The target was the excisionase Xis from the Citrobacter freundii complex.

Target sequence: MTTIDDDVWMTTQQICSHLAISARTLERYRKRSINPFPPPDFYCCGASNKWRKKQLIEWQNVESELCKSHKKHHFCKTTK

Starting antibody Fv, numbered sequentially along each chain: VH: QVQLQQSGPELVRPGASVKMSCKASGYTFTDYDMHWVKQRPGQALEWIGMIDPEKGEVTLNQKFRGKATLNVDKSSNTAYMQLSSLTSEDSAVYYCARLTTTSSYWGQGTTLTVSS VL: DIQMTQSPASLSASVGETVTITCRASENIGILLTWYQQKQGKSPQLLVYNIYSLEEGVPSRFSGSGSGTQFSLKINSLQPEDFGGYFCQHLSEDSVTFGGGTKLEVK

The predicted pose of the binder on its target:
Amino acid sequence: MTTIDDDVWMTTQQICSHLAISARTLERYRKRSINPFPPPDFYCCGASNKWRKKQLIEWQNVESELCKSHKKHHFCKTTK
Amino acid sequence: QVQLQQSGPELVRPGASVKMSCKASGYTFTDYDMHWVKQRPGQALEWIGMIDPEKGEVTLNQKFRGKATLNVDKSSNTAYMQLSSLTSEDSAVYYCARLTTTSSYWGQGTTLTVSS
Amino acid sequence: DIQMTQSPASLSASVGETVTITCRASENIGILLTWYQQKQGKSPQLLVYNIYSLEEGVPSRFSGSGSGTQFSLKINSLQPEDFGGYFCQHLSEDSVTFGGGTKLEVK
């Protein structure tokens, strides 16, 4: 089971700051076929999206594994 | 919720063509690739190909080049597959599916029967 | 071209038994291995993704394992509803490959 810190909610801004990416890049991650960024854990009509920190950590662990394999994956290299 | 509603069963003659549809709802249609999959009775699934609904870009399994044609209509959130020069080997259930490495949504399947 | 070789093709077992289905990739596919269940006449249903991760609602008696080129789906203490078809899948940016499938039948 995860720690208390893994259950905290994070906003889009907090996710982007943690990953050092733009909101536009996060939206691309949510839409891709390979290891898409997960849907928010909480959203309500008119409310901002929220994720649990554990969702970010789990996603990031998979992202790390993909980068270590040195496969030709666009998400591991800057092409723009 | 994501739903993929496929067109009804088809009974066609050898040599004909058929066009089947897959209407998507519950998500932004242009955000995800749409996949097509064939399954003959009692047999494994076979990937036919996929289409990027935003760009209209198609990637086909080489086995299905010349057999399958994929299209979309963005305005109706509908993907289409046309199968040409039908033979009895084309008799199968055909699925549309929205696939990523962490999720999948499947249509109910369209049964195609090719008989003389 | 990545090929997925699944075994066994069919398997008979009794309720309460533990079974294992395997899938081998023709080259290293990393963690990108998915397992599905398919009941007769129904669409496939996702069970496990990224080798180990259970889809929401999937009972904990299902578990995935493996790495690189060899992967397994284990079903502990089979229940009547577990009989049916199972197959693995690998999805890449430009293709999808399915294993040949395993028919799990009641003995």

All structures and outcomes described here were computed predictions, not laboratory measurements.

The first variant carried VL I31M+N50M+E93Y. In the starting design, which served as the parent, VL Ile31 packed against helical target Val62, VL Asn50 grazed the same valine, and VL Glu93 lightly touched target Ile34 and His74. With these mutations in place, the target was predicted to be engaged far worse than by the parent. No reliable binding mode emerged. Longer or bulkier side chains may have crowded the interface, but no single mutation could be blamed.

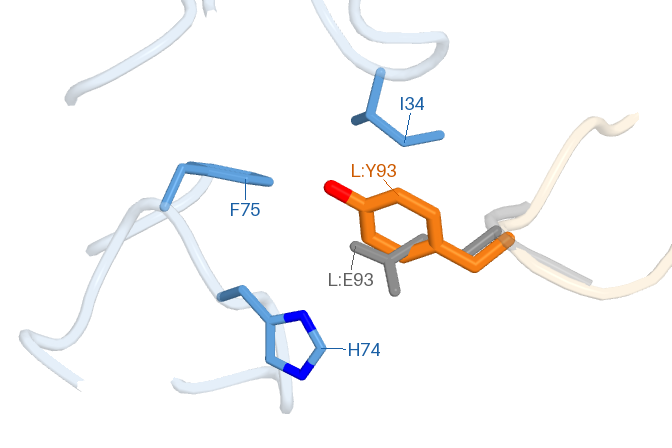
VL E93Y, overlaid on the parent's pose near target Ile34, His74 and Phe75, with the old side chain gray, the new one orange and target residues blue. Each close-up shows one of several predicted models, with close polar atoms joined by dashes; the discussion ignores those that don't recur across predictions.

VH Y32D and VL L91F changed a CDR-H1 tyrosine that lay against target Lys31 and a CDR-L3 leucine that brushed target Ser33 and Ile34. The binder bearing both was expected to hold the target far less well than the parent. Its placement was uncertain. Aspartate could in principle pair with lysine, but it lacks a ring to rest against the lysine's hydrocarbon stem, and phenylalanine may have fitted poorly beside the target loop.

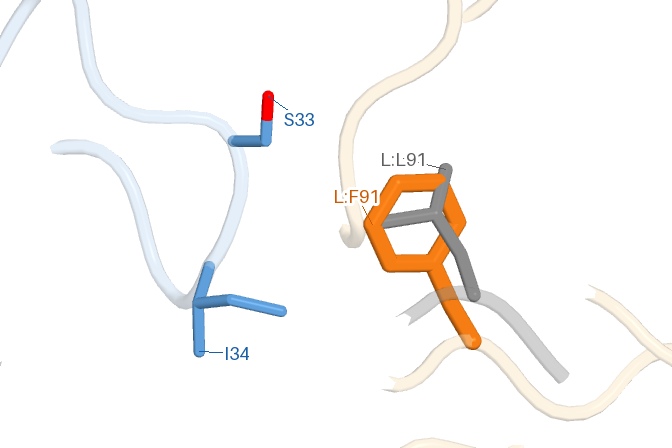
VL L91F beside target Ser33 and Ile34.

VL I31Y, on its own, replaced the CDR-L1 isoleucine that packed on target Val62. Once it was introduced, the predicted interaction weakened sharply. The complex had no well-defined arrangement, suggesting that the space against this helix suited a compact aliphatic group better than a large ring.

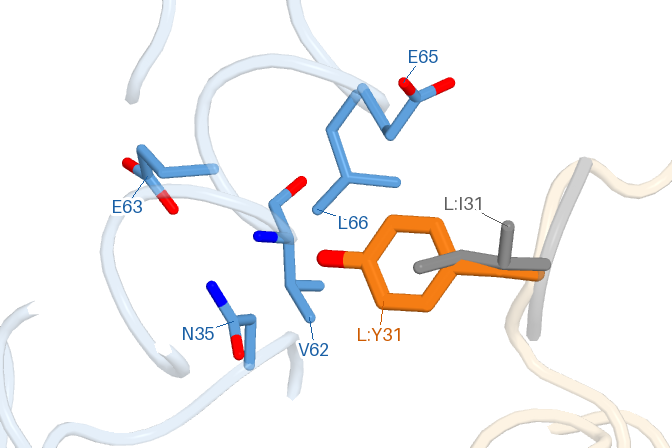
VL I31Y, overlaid on the parent's pose near target Val62, Glu65 and Leu66.

VH Y32H was paired with VL N28K, altering the tyrosine on target Lys31 and an asparagine at the fringe of target Lys71. With this pair in place, modelled engagement fell far below the parent's. New contacts could not be assigned with confidence. Histidine offered a smaller ring, and the added lysine may have been repelled by target Lys71, but the two effects were not separated.

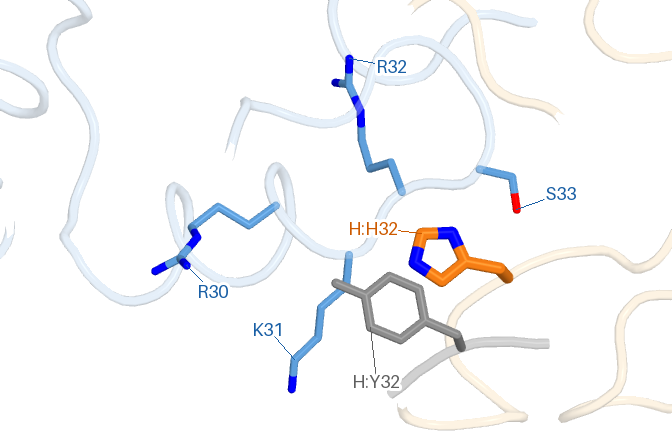
VH Y32H beside target Arg30, Lys31, Arg32 and Ser33.

VL L91T changed only the leucine that skimmed target Ser33 and Ile34. The binder bearing it was predicted to adhere less well than the parent. It found no dependable orientation. Threonine is shorter and more polar, so the leucine's nonpolar reach probably mattered more than its light contact implied.

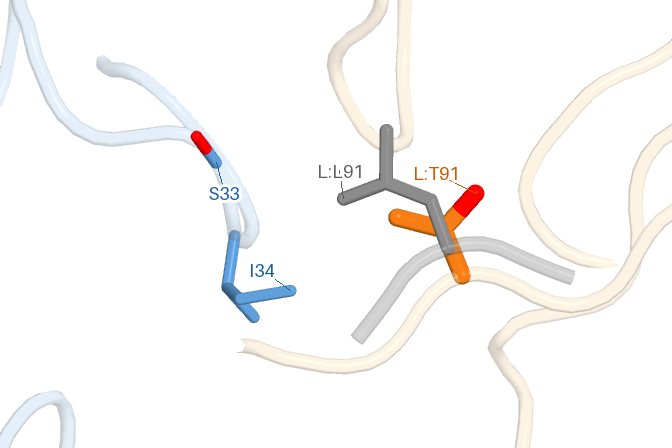
VL L91T beside target Ser33 and Ile34.

The next variant combined VH T100Y with VL L32V+N50M. VH Thr100, in CDR-H3, sat against target Ser33 and Pro36, VL Leu32 packed on target Leu66, and VL Asn50 just reached target Val62. Once these mutations were introduced, the computed interaction became much weaker. No convincing complex formed. Tyrosine may have been too large for the threonine's place against the loop, while valine may have fallen short of the helix.

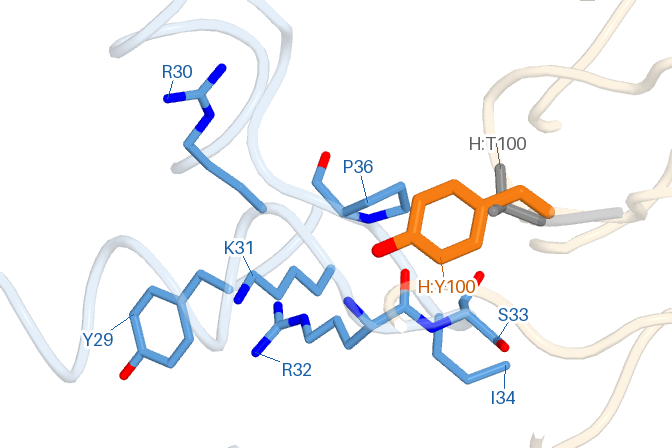
VH T100Y, overlaid on the parent's pose near target Ser33, Ile34 and Pro36.

VH D31Q+Y32D+L99S altered both CDR-H1 residues that packed on target Lys31, of which VH Asp31 also formed a salt bridge with it. VH Leu99 had only a marginal contact with target Ser33. With all three in place, the target was predicted to be engaged much more poorly than by the parent. The binding geometry was unresolved. Neutral glutamine could not keep the ion pair, and moving the negative charge one position along apparently did not make up for the combined losses.

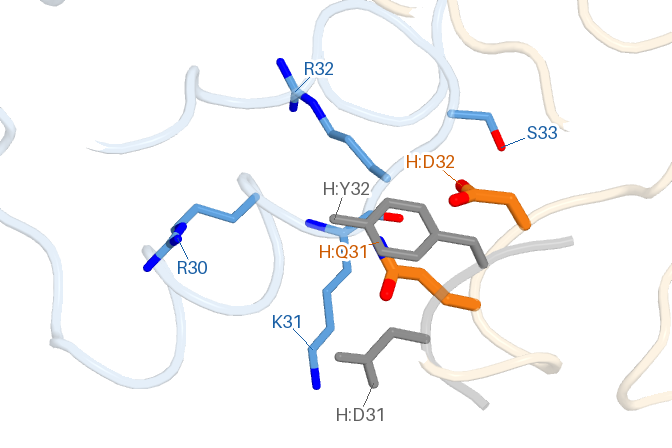
VH D31Q and Y32D beside target Arg30, Lys31, Arg32 and Ser33.

VL I31K+L91D put charges in place of the isoleucine on target Val62 and the leucine near target Ser33 and Ile34. This binder was expected to stick far worse than the parent. It could not be placed reliably. Charged groups are costly to strip of water, and these largely nonpolar surroundings probably offered little in return.

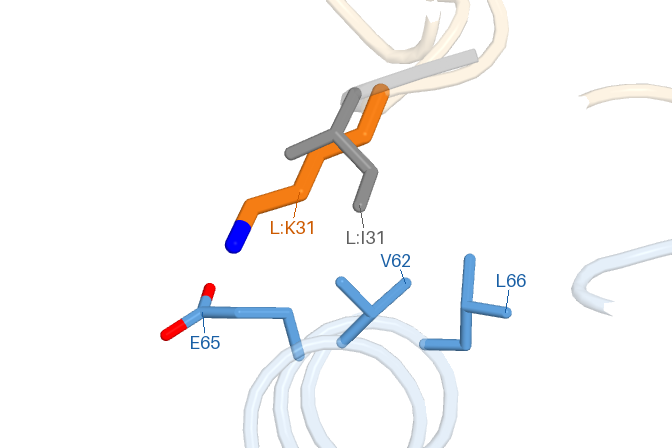
VL I31K, overlaid on the parent's pose near target Val62, Glu65 and Leu66.

VH S104A and VL I31V changed a CDR-H3 serine with no lasting target contact and the isoleucine packed on target Val62. Once they were introduced, the predicted interaction strengthened, and this variant became the parent. VH Ala104 remained out of contact, while VL Val31 only grazed target Val62, so the contacts did not explain the gain. Valine kept the branched, nonpolar character that methionine, tyrosine and lysine had each departed from, but either mutation could have been responsible.

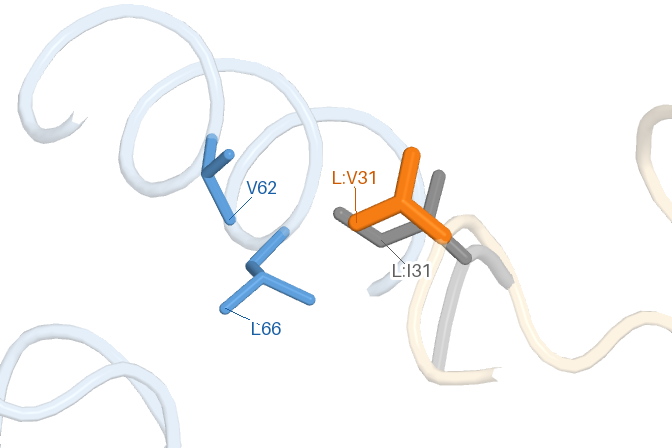
VL I31V beside target Val62 and Leu66.

VL G30L added a side chain at a CDR-L1 glycine that had only brushed target Ser69. With it in place, the target was predicted to be engaged better than by the parent, and the mutation was carried forward. VL Leu30 packed on target Leu66 and Ser69. It probably filled vacant space at the end of the helix, burying nonpolar surface that glycine could not cover.

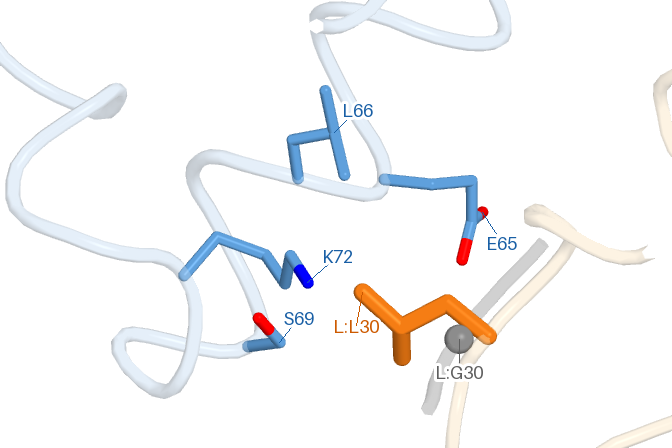
VL G30L beside target Glu65, Leu66, Ser69 and Lys72.

VH Y32H was then combined with VL E55N+D94T. The tyrosine rested on target Lys31, whereas neither acidic VL residue touched the target consistently. The binder bearing these mutations was expected to hold on much less well than the parent. It docked differently, with VH His32 glancing off target Arg24 and both new VL residues still out of contact. Losing the tyrosine's packing may have loosened the original arrangement.

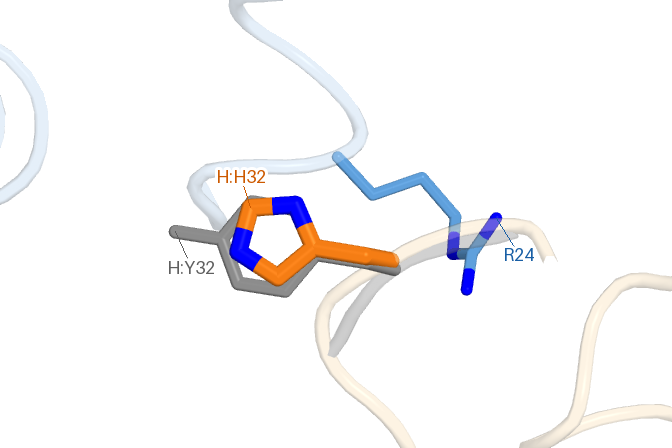
VH Y32H near target Arg24, with the parent overlaid on the variant's pose.

VH D31N+L99S, together with VL L32A, affected the salt bridge to target Lys31, a slight contact with target Ser33 and the packing on target Leu66, respectively. Once they were introduced, the modelled interaction weakened greatly. No trustworthy structure was obtained. Asparagine has the shape of aspartate without its charge, and both leucines lost most of their bulk, so several supports may have gone at once.

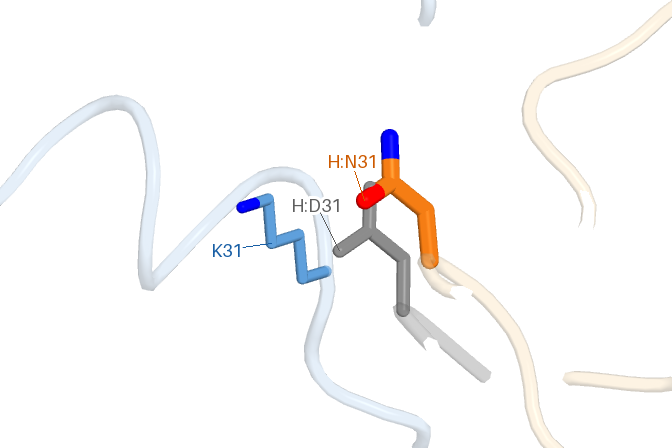
VH D31N beside target Lys31.

VL Y52K+S53T changed two CDR-L2 residues that had no persistent contact with the target. With both in place, predicted engagement was about the same as the parent's, and the parent was retained. Neither new side chain made a steady contact, which probably explained why even a new charge was tolerated.

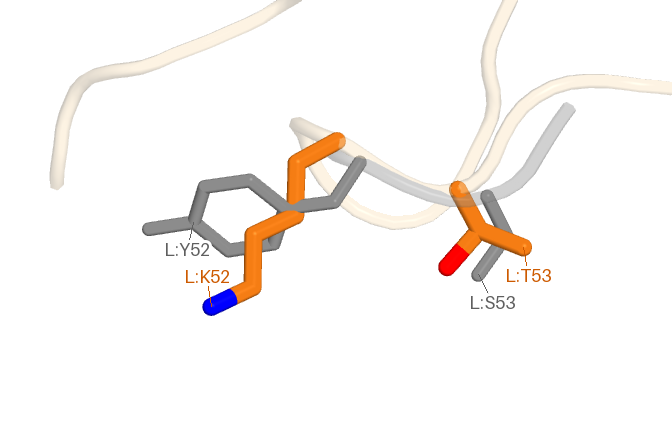
VL Y52K and S53T, with no target residue close enough to be drawn.

VH Y32N+T102K replaced the tyrosine on target Lys31 and a CDR-H3 threonine that skimmed target Pro36. This binder was predicted to adhere far more weakly than the parent. Its position on the target was uncertain. Asparagine offered little packing surface, and a long, charged lysine may have been ill suited to the proline's surroundings.

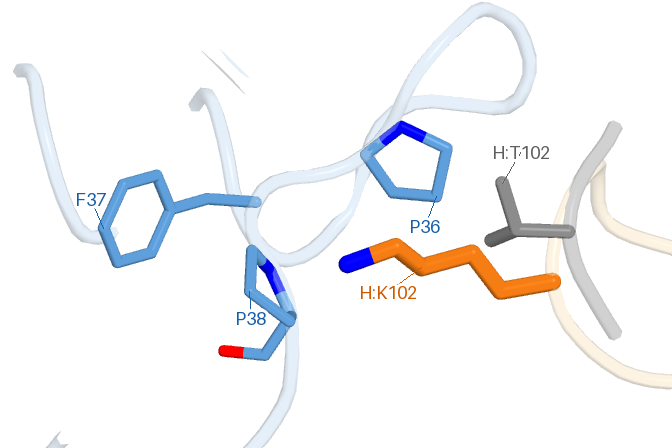
VH T102K, overlaid on the parent's pose near target Pro36, Phe37 and Pro38.

VH Y32H was also tested alone, changing just the ring that lay against target Lys31. Once it was introduced, the computed interaction weakened severely. The binder again shifted, leaving VH His32 in faint contact with target Arg24. In this parent, histidine was thus enough to upset the binding mode without VL E55N+D94T, perhaps because its smaller, more polar ring covered the lysine less well.

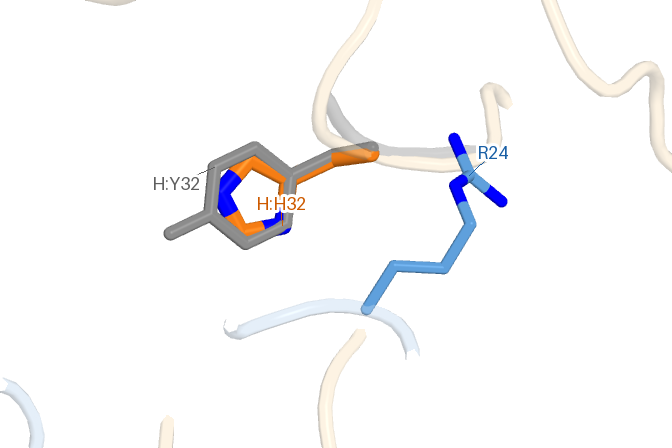
VH Y32H alone near target Arg24, with the parent overlaid on the variant's pose.

VH T102Y was joined to VL L30D+S92Y. VH Thr102 grazed target Pro36, VL Leu30 packed on target Leu66 and Ser69, and VL Ser92 lightly touched target Ile34. With these in place, the target was expected to be engaged far worse than by the parent. No clear binding mode remained. Aspartate exchanged a useful nonpolar group for a charge near target Glu65, and the two tyrosines may have crowded the target loop.

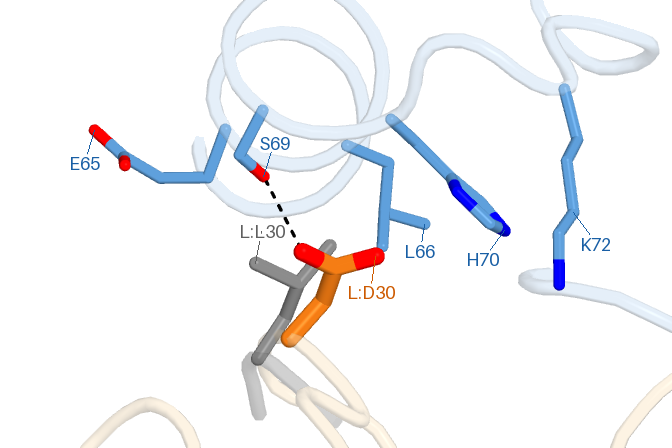
VL L30D beside target Glu65, Leu66 and Ser69.

VH Y32H+E54K was combined with VL I51A. The tyrosine packed on target Lys31, while VH Glu54 in CDR-H2 and VL Ile51 in CDR-L2 had no steady target contacts. The binder bearing all three was predicted to stick better than the parent and replaced it. VH His32 lightly touched target Arg30 and Lys31, and the other two new residues stayed out of contact. VL Leu30 gained packing on target Glu65, while VL Leu32 lost its packing on target Leu66. Since histidine alone had been harmful, one or both accompanying mutations presumably changed its context, perhaps by adjusting the loops, though the contacts did not show how.

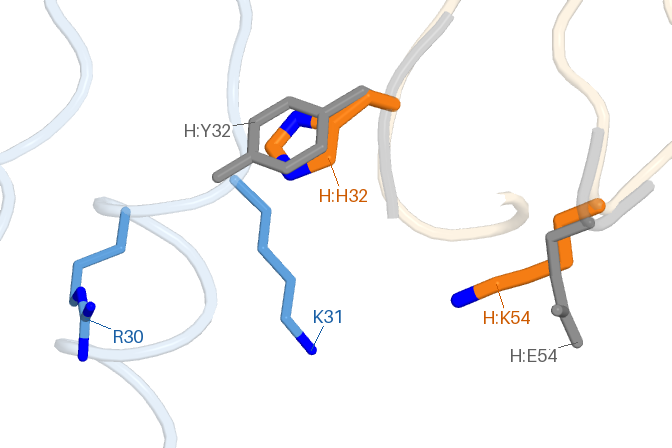
VH Y32H and E54K, shown with target Arg30 and Lys31.

That variant was the best overall, carrying VH Y32H+E54K+S104A and VL G30L+I31V+I51A. It was predicted to bind far better than the starting design, although its modelled interface was only moderately confident.

Final sequence: VH: QVQLQQSGPELVRPGASVKMSCKASGYTFTDHDMHWVKQRPGQALEWIGMIDPKKGEVTLNQKFRGKATLNVDKSSNTAYMQLSSLTSEDSAVYYCARLTTTSAYWGQGTTLTVSS VL: DIQMTQSPASLSASVGETVTITCRASENILVLLTWYQQKQGKSPQLLVYNAYSLEEGVPSRFSGSGSGTQFSLKINSLQPEDFGGYFCQHLSEDSVTFGGGTKLEVK

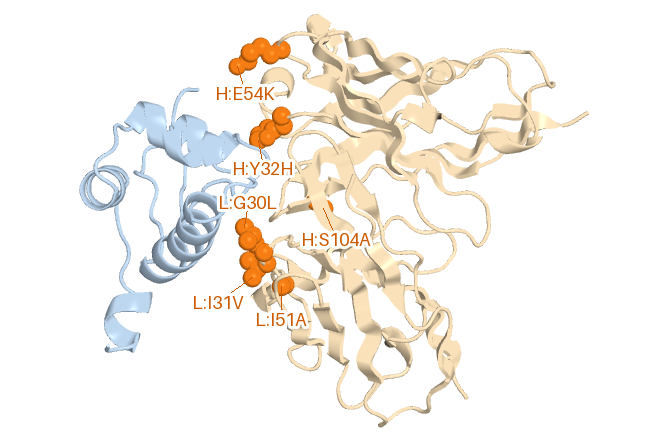
The whole final complex, with the target pale blue, the binder pale orange and side chains that differ from the start as orange spheres.

For this target, the predictions favored a binder that held the loop from Ser33 to Pro36, the helical patch at Glu65 and Leu66, and the lysines on either side. At the loop, they favored small CDR-H3 residues. VH Thr100 packed on target Ser33 and Pro36, while VH Thr101 packed on target Ile34, made a backbone-to-backbone hydrogen bond with target Ser33 and hydrogen-bonded to the backbone of target Asn35. VL Leu91 added packing on target Ser33. At the helical patch, they favored leucine at VL 30, against target Glu65, Leu66 and Ser69, with a compact aliphatic residue at VL 31. Acidic residues met the lysines: VH Asp31 paired with target Lys31, and VL Glu27 with target Lys71, which also had a backbone hydrogen bond with VL Asn28.

The predictions most directly disfavored tyrosine at VL 31 and threonine at VL 91. Bulky or charged replacements beside the loop, charges at VL 30 or 31, and removal of the charge at VH 31 also fared poorly, though only in combination with other mutations. At VH 32, tyrosine was the safer choice, with histidine favored only in the company of VH E54K and VL I51A.